Substitutions in a minibinder against a Planctomycetia phage-related protein

The target was a phage-related protein from Planctomycetia, and the sequence used may represent one domain of it. The binding site combined a largely helical surface with neighbouring loops near the N-terminus. The binder was a helical miniprotein of 76 residues.

Target sequence: MADESQRKPVKIGVKEGGGPPPGYKWNVEILEQAFAEAMGFLNADQYCHLASQFRELAGQDEASQSQTVDVRPIEDFYELRDKGGILRRMNTRIFFFIHKKMRTIVILGAIKKENDGATPMGDKITMRRRKRLYLQADSR

Starting binder sequence: MTEAERDRADNADFIDRYMEMLIAKARRKKAAGEDASGAIAHAEKAVGFMLELIGDDPILARKIRRYRRRVRRLRQ

Folding the sequences together gives this model.
């Protein structure tokens, strides 16, 4: 399970007829590796909180635009940043990109940071590779 | 096969691979006489995450609930 080229995304809200579920403008997918990373450090309440933030993004015309969710551009994708409330100051970064052609938010990875500092280069390289592999697999 | 059918099959395969890995880890600890409670709790957490993510699909939800029953039996 260490070879990311062999992993498929988990597809949230399996669509009938190829569109997002009612009330949403975007499908949401999470890579298996991102799921495993989130499992490694989030508890159930924290996970539900972060999932609700992605549902909020999925309901918007522009998935990267939010008044309540901290979304920041990073390279050619995005990171959701959160540490407050139920996260109890745990610095959480969730990486995703917006696949407009497929109307899908694709969650690439999840990390816990020790501080408020910049995302490490190694993590950025990893997410860039995951996005590239996803797009190559999706071109079928 | 439709895109939706392929997506469901991929998700079903993910559920099987991930849950079997977690159950096997818990079973190995029990067979070795080790404390499996952490591994069992981790499997229970994965059930919750999967229901949150893909439990909208009643076919997938039923599969996940069958794994939940298997995980609960590990505590016995």
């Amino acid at each position: 399970m260490a070879d990311e080229s062999q992993r498929k995304p988990v597809k949230i809200g399996v669509k009938e007829g190829g569109g997002p579920p009612p009330g949403y403008k975007w499908n949401v997918e999470i890579l298996e590796q991102a799921f495993a990373e989130a499992m490694g450090f989030l508890n159930a309440d924290q996970y539900c909180h972060l999932a609700s933030q992605f549902r909020e993004l999925a309901g918007q015309d522009e998935a990267s635009q939010s008044q309540t969710v901290d979304v920041r551009p990073i390279e050619d994708f995005y990171e959701l940043r959160d540490k407050g409330g139920i996260l109890r100051r745990m610095n959480t970064r969730i990486f995703f990109f917006i696949h407009k052609k497929m109307r899908t938010i694709v969650i690439l990875g999840a990390i816990k940071k020790e501080n408020d500092g910049a995302t490490p280069m190694g993590d950025k390289i990893t997410m860039r590779r995951r996005k590239r592999l996803y797009l190559q697999a999706d071109s079928r | 096969m439709t895109e939706a059918e392929r997506d469901r099959a991929d998700n079903a395969d993910f559920i099987d691979r991930y849950m079997e890995m977690l159950i096997a880890k818990a079973r190995r600890k029990k067979a070795a006489g080790e404390d499996a409670s952490g591994a069992i709790a981790h499997a229970e957490k994965a059930v919750g995450f999967m229901l949150e993510l893909i439990g909208d699909d009643p076919i997938l939800a039923r599969k996940i609930r069958r794994y939940r029953r298997r995980v609960r039996r590990l505590r016995q």

All binding outcomes here were judged from computed structures, and nothing was measured. Each design was made from the running best and compared with it, beginning with the starting binder.

Design 1. A46R caused a large decrease in predicted affinity. Binder A46, in the second helix, had rested against target M39. The arginine kept that contact, reached target A36 and hydrogen-bonded to its backbone, but the binder shifted. Binder F49, E52 and L53 moved against target A44, while binder N11 lost its backbone hydrogen bond to target K11, binder F14 left target V10, and binder H42 left target M39. The position probably had too little room for a long side chain.

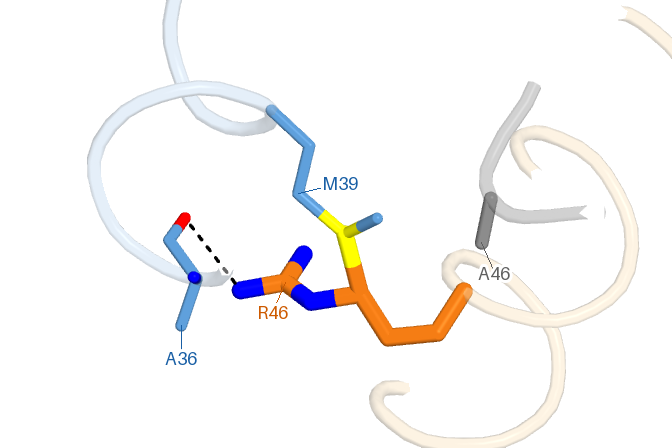
A46R beside target A36 and M39, with the old side chain in gray, the new one in orange and target residues in blue. Throughout, dashed lines are the polar contacts of just the one model drawn; only those that persist from model to model count as bonds in the text.

Design 2. With Y18F/K45R, predicted affinity fell sharply. Binder Y18, in the first helix, had packed against target F35. Binder K45, in the second, had lain against target M39 and hydrogen-bonded to the backbone of M39 and L42. Both substitutions were chemically conservative, yet the variant could not be placed reliably on the target. The old contacts did not explain this, and neither substitution could be singled out.

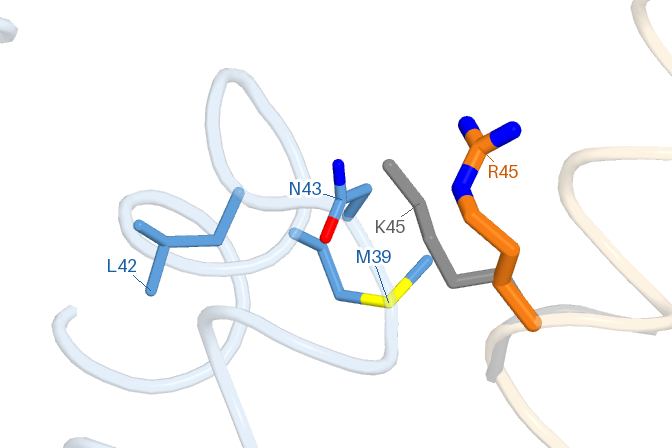
K45R near target M39, L42 and N43, with the variant overlaid on the earlier design's pose.

Design 3. Y18E lowered predicted affinity greatly. The aromatic ring of binder Y18 had met the ring of target F35, and with glutamate in its place no dependable complex emerged. The likely cost was exchanging a broad packing surface for a charge that is expensive to bury, next to a hydrophobic patch and the acidic target E32. The starting binder remained the running best.

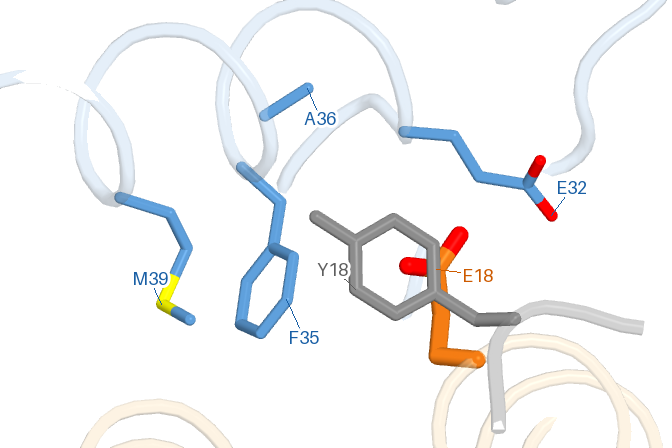
Y18E with target E32, F35, A36 and M39.

Design 4. E3W/R6Q increased predicted affinity and became the running best. Neither binder E3 nor R6, at the start of the first helix, had held a consistent contact. The new W3 lay against target P21 and Y24, and Q6 grazed target K15, G19, P21 and N27. The pose moved, bringing binder F14 onto target I12, binder Y18 onto target E32 and binder E52 onto target A44. Binder D7 stopped packing against target K11, binder N11 lost its hydrogen bond to that residue, and binder F14 left target V10. Tryptophan stacks well on proline, so a new hold on the loop was a plausible reason, although the two substitutions were never separated.

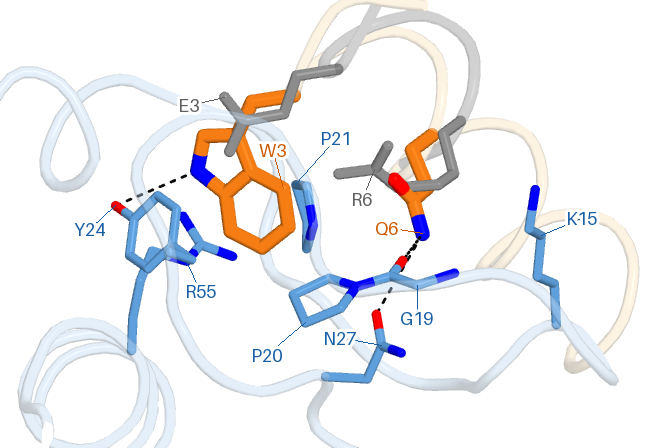
E3W/R6Q among target K15, G19, P21, Y24 and N27, with the old binder superimposed on the new pose.

Design 5. Predicted affinity dropped steeply with M50A. Binder M50, in the second helix, had packed against target F35, whereas alanine made no lasting contact. The binder shifted, its F14 lost target I12 and E32, and its L53 lost target F35. The methionine probably filled space beside the target's ring and supported the packing of the residues around it.

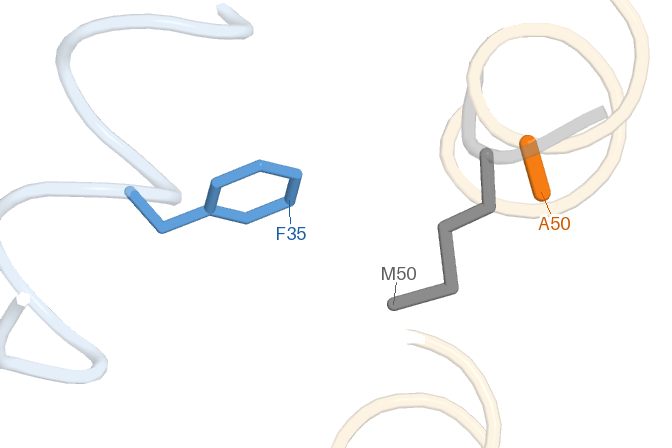
M50A next to target F35.

Design 6. F14L/Y18N produced a large decrease in predicted affinity. Binder F14 had spanned target I12, I30, E32 and F35, but leucine retained only F35. Binder Y18 had covered target E32, F35 and A36, while asparagine met F35 and M39 and hydrogen-bonded to the A36 backbone. In the altered pose, binder H42 and K45 formed backbone hydrogen bonds to target A36 and L42, respectively, and K45 moved its packing from target M39 to G40. The added polar contacts apparently could not make up for the lost aromatic surface, though the share of each substitution was unknown.

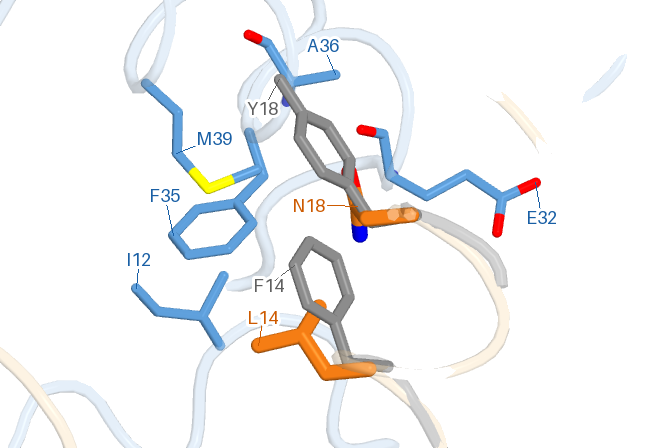
F14L/Y18N with target I12, E32, F35, A36 and M39, the old binder laid over the new pose.

Design 7. For A4D/F49L, the decrease in predicted affinity was large. Binder A4 had only brushed target K8, whereas binder F49, in the second helix, had been nestled among target F35, M39, N43, A44 and Y47. The variant's position on the target was too uncertain to assign contacts. Leucine may have underfilled the space occupied by the ring, but an effect of the aspartate could not be excluded.

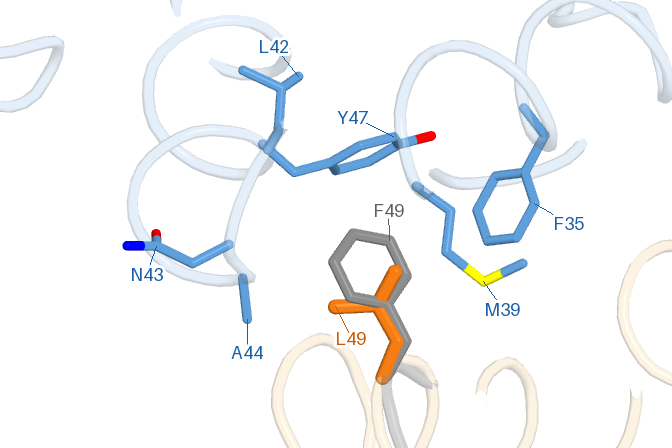
F49L among target F35, M39, N43, A44 and Y47, shown on the earlier design's pose.

Design 8. D10A/F14Y reduced predicted affinity severely. Binder D10, in the first helix, had formed a salt bridge with target K11, and binder F14 had sat against target I12, I30, E32 and F35. No trustworthy binding arrangement was found for the variant. It both removed a polar side chain facing the target's loop and added a hydroxyl in mostly nonpolar surroundings, and either might have contributed.

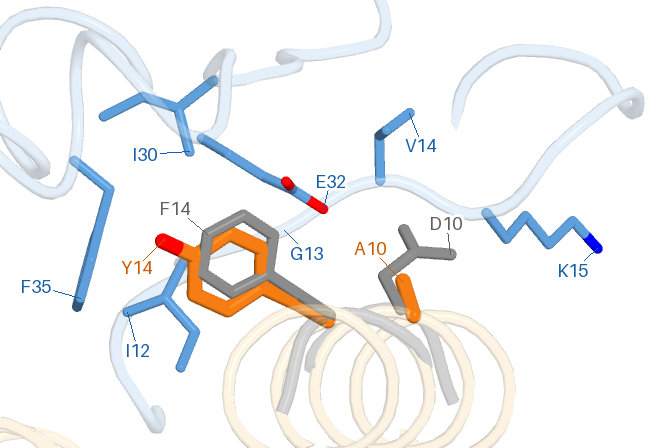
D10A/F14Y near target I12, V14, I30, E32 and F35, with the variant placed on the earlier design's pose.

Design 9. R17S/F49L brought a steep fall in predicted affinity. Binder R17, in the first helix, had made a salt bridge with target E32, which serine lacks the charge to form. Binder F49 again gave up the ring that had sat between target F35, M39 and Y47, and the complex could not be modelled with confidence. The same result for F49L with two different partners cast suspicion on the leucine, without isolating it or establishing the value of R17.

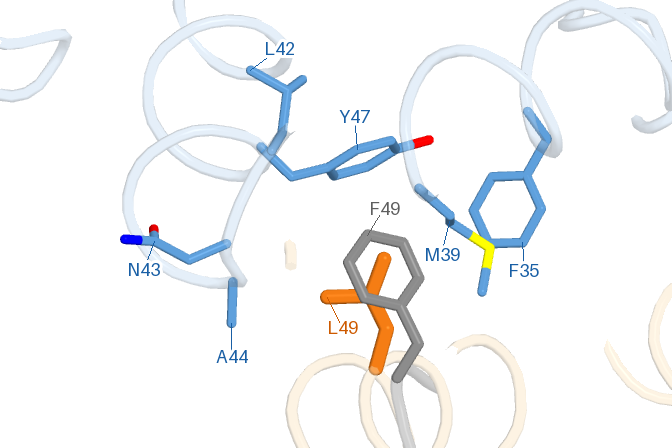
F49L with target F35, M39, L42, N43, A44 and Y47.

Design 10. Predicted affinity decreased greatly with F49Y/E52R. Binder F49 had occupied its largely hydrophobic site, and binder E52, about a turn along the helix, had leaned on target A44. The variant yielded no reliable pose from which to read new contacts. A hydroxyl may have fitted poorly at position 49, or reversing the charge at position 52 may have been unfavorable.

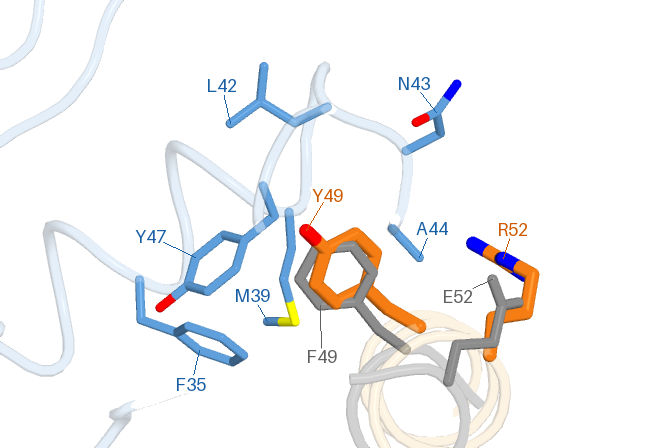
F49Y/E52R near target F35, M39, N43, A44 and Y47.

Design 11. F49A/L53Q led to a large loss of predicted affinity. Binder F49 and L53, on successive turns of the second helix, had both contacted target F35, A44 and Y47. With one cut back to a methyl group and the other made polar, the binder had no well-defined placement. The pair probably removed too much of the hydrophobic face of this helix, though their separate effects were unresolved.

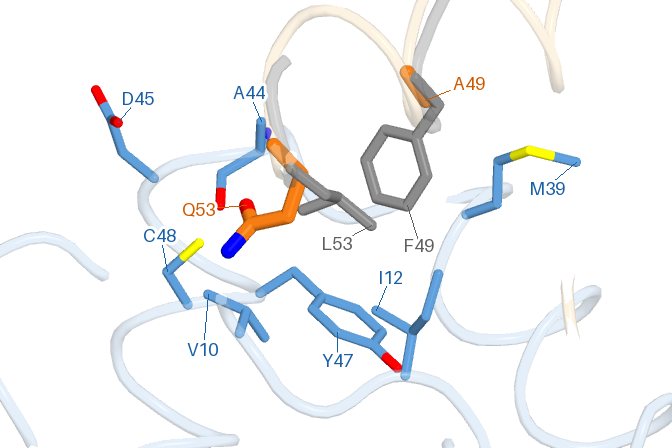
F49A/L53Q near target M39, A44, Y47 and C48, with the variant mapped onto the earlier design's pose.

Design 12. K45R left predicted affinity essentially unchanged. Binder K45 had packed along target M39 and donated a hydrogen bond to its backbone. Arginine did both and added a hydrogen bond to the backbone of target G40. Either long, basic side chain seemed able to serve here, perhaps because an extra hydrogen bond near solvent mostly replaces one with water. The substitution was not carried forward, and design 4 stayed the running best.

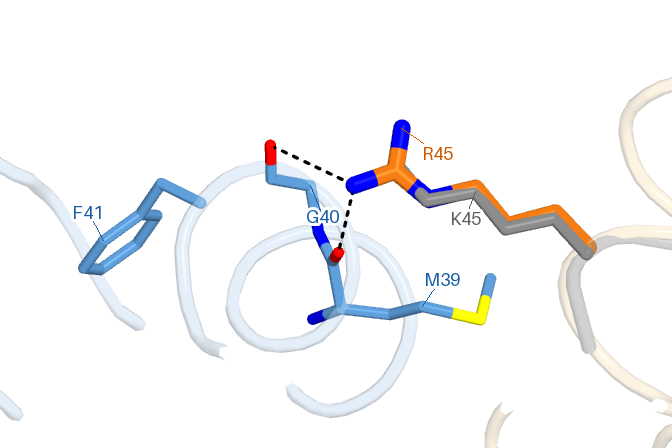
K45R beside target M39, G40 and F41.

Design 13. F14I decreased predicted affinity by a wide margin. The ring of binder F14 had reached target I12, I30, E32 and F35, and the isoleucine variant could not be positioned with any certainty. As a single substitution, this suggested that hydrophobicity alone was insufficient at position 14. Isoleucine is shorter and branches close to the backbone, so it probably could not reproduce the reach of the flat ring.

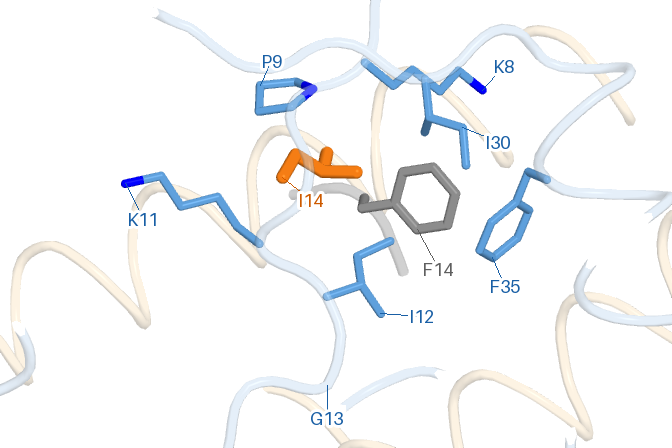
F14I near target K11, I12, G13, I30 and F35.

Design 14. With F14Y alone, predicted affinity decreased. The tyrosine preserved the contacts of binder F14 with target I12, I30, E32 and F35 and added a hydrogen bond to the I30 backbone. Binder D7 also regained its packing against target K11. The contacts gave no evident reason for the decline, although burying the hydroxyl may have cost more than its hydrogen bond returned. The loss was milder than in design 8, which implied that D10A had added to the damage there.

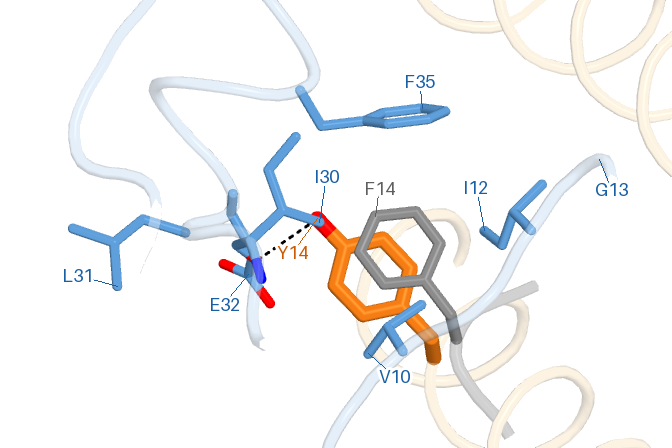
F14Y with target I12, I30, L31, E32 and F35.

Design 15. N11W/E52N sent predicted affinity sharply down. Binder N11 had been in light contact with target P9, V10 and I12, and the tryptophan merely skimmed target K11, G13 and F35. At binder position 52, firm contact with target A44 became glancing. The binder moved, its F14 exchanged target I12 for V10, and its K45 lost the hydrogen bond to the target M39 backbone. The bulky ring may have displaced the binder without finding a pocket, but the shorter side chain at 52 could also have mattered.

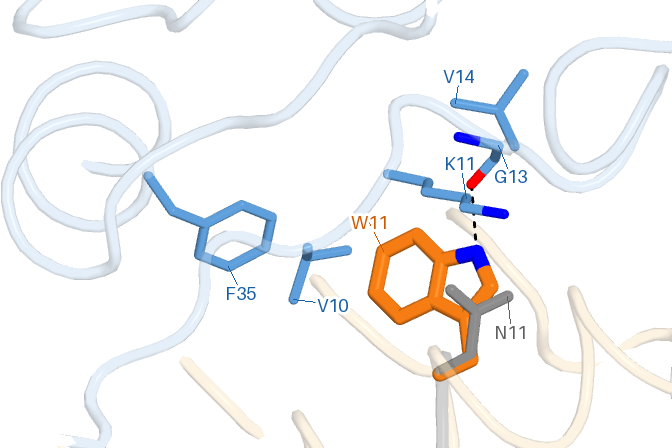
N11W near target V10, K11, G13, V14 and F35, with the old binder overlaid on the new pose.

Design 16. Y18F gave an increase in predicted affinity and became the running best. Binder Y18 had packed against target E32, F35 and A36. Phenylalanine kept these contacts and extended to target M39, which binder H42 now also touched. Removing the hydroxyl probably let the ring settle more fully into this hydrophobic patch. Y18F and K45R had together caused a large loss in design 2, yet neither did so alone once E3W/R6Q was present. The difference could have come from the pairing or from the background.

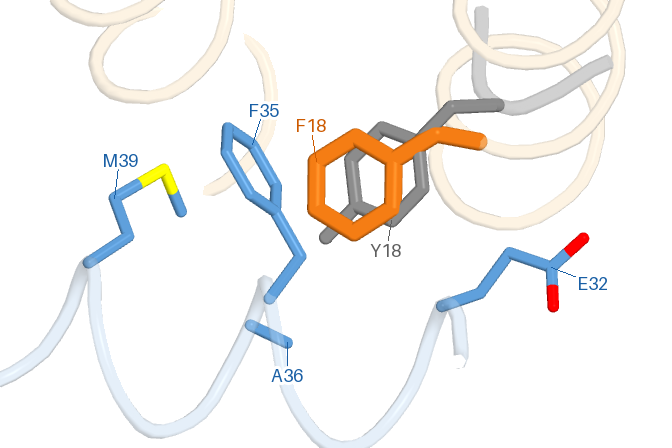
Y18F with target E32, F35, A36 and M39.

Design 17. D10N made no appreciable difference to predicted affinity. Binder D10 had formed a salt bridge with target K11, whereas asparagine lay against target V14 and E16. The charge therefore appeared dispensable when a polar side chain of similar size found other contacts. The substitution was not retained.

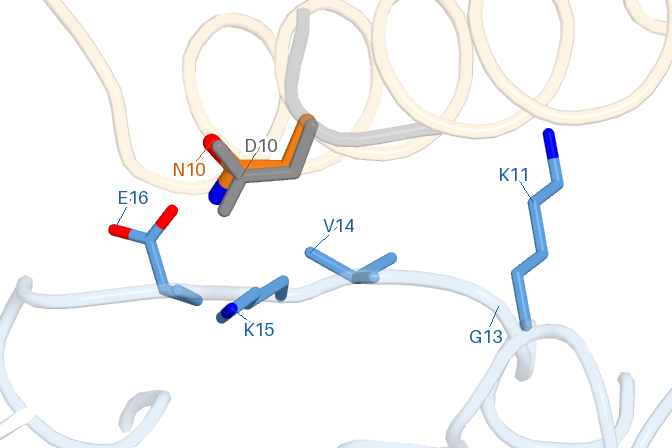
D10N near target K11, V14, K15 and E16.

The best design overall was design 16, carrying E3W/R6Q/Y18F. Its predicted affinity was far higher than that of the starting binder, and its interface was modelled with confidence.

Final binder sequence: MTWAEQDRADNADFIDRFMEMLIAKARRKKAAGEDASGAIAHAEKAVGFMLELIGDDPILARKIRRYRRRVRRLRQ

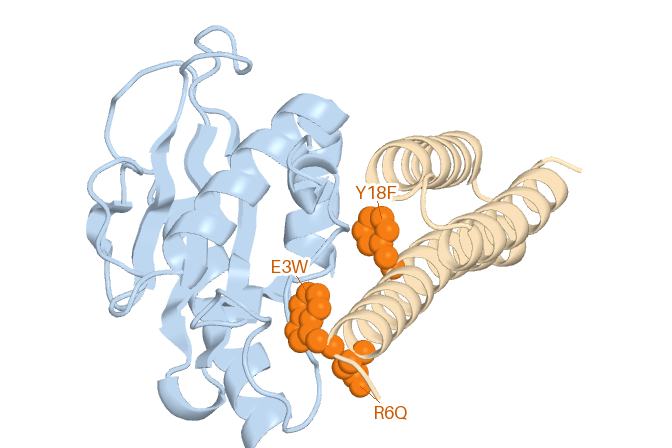
The whole final complex, with the target in pale blue, the binder in pale orange and side chains that differ from the start as orange spheres.

The predictions favored a binder that enclosed target F35 and M39 with hydrophobic side chains from two helices. On the first helix, phenylalanine was preferred at binder position 14, against target I30, E32 and F35, and at 18, against target E32, F35, A36 and M39. On the second, they favored a small residue at 46 and the bulk of methionine at 50. Binder F49 and L53 covered target F35, A44 and Y47 and looked worth keeping, although they were only changed in pairs of substitutions.

Around this core, the predictions favored W3 together with Q6, with the tryptophan finally resting on target P21 and P22. They accepted lysine or arginine at binder position 45, next to the target M39 backbone, and aspartate or asparagine at 10. Binder R17 kept its salt bridge to target E32 but was never tested alone. The changes to avoid, by these predictions, were shrinking the core side chains, putting charge or a hydroxyl on them, and crowding position 46. Extra hydrogen bonds to the target's backbone never came with an increase in predicted affinity, whereas both increases came with added aromatic packing.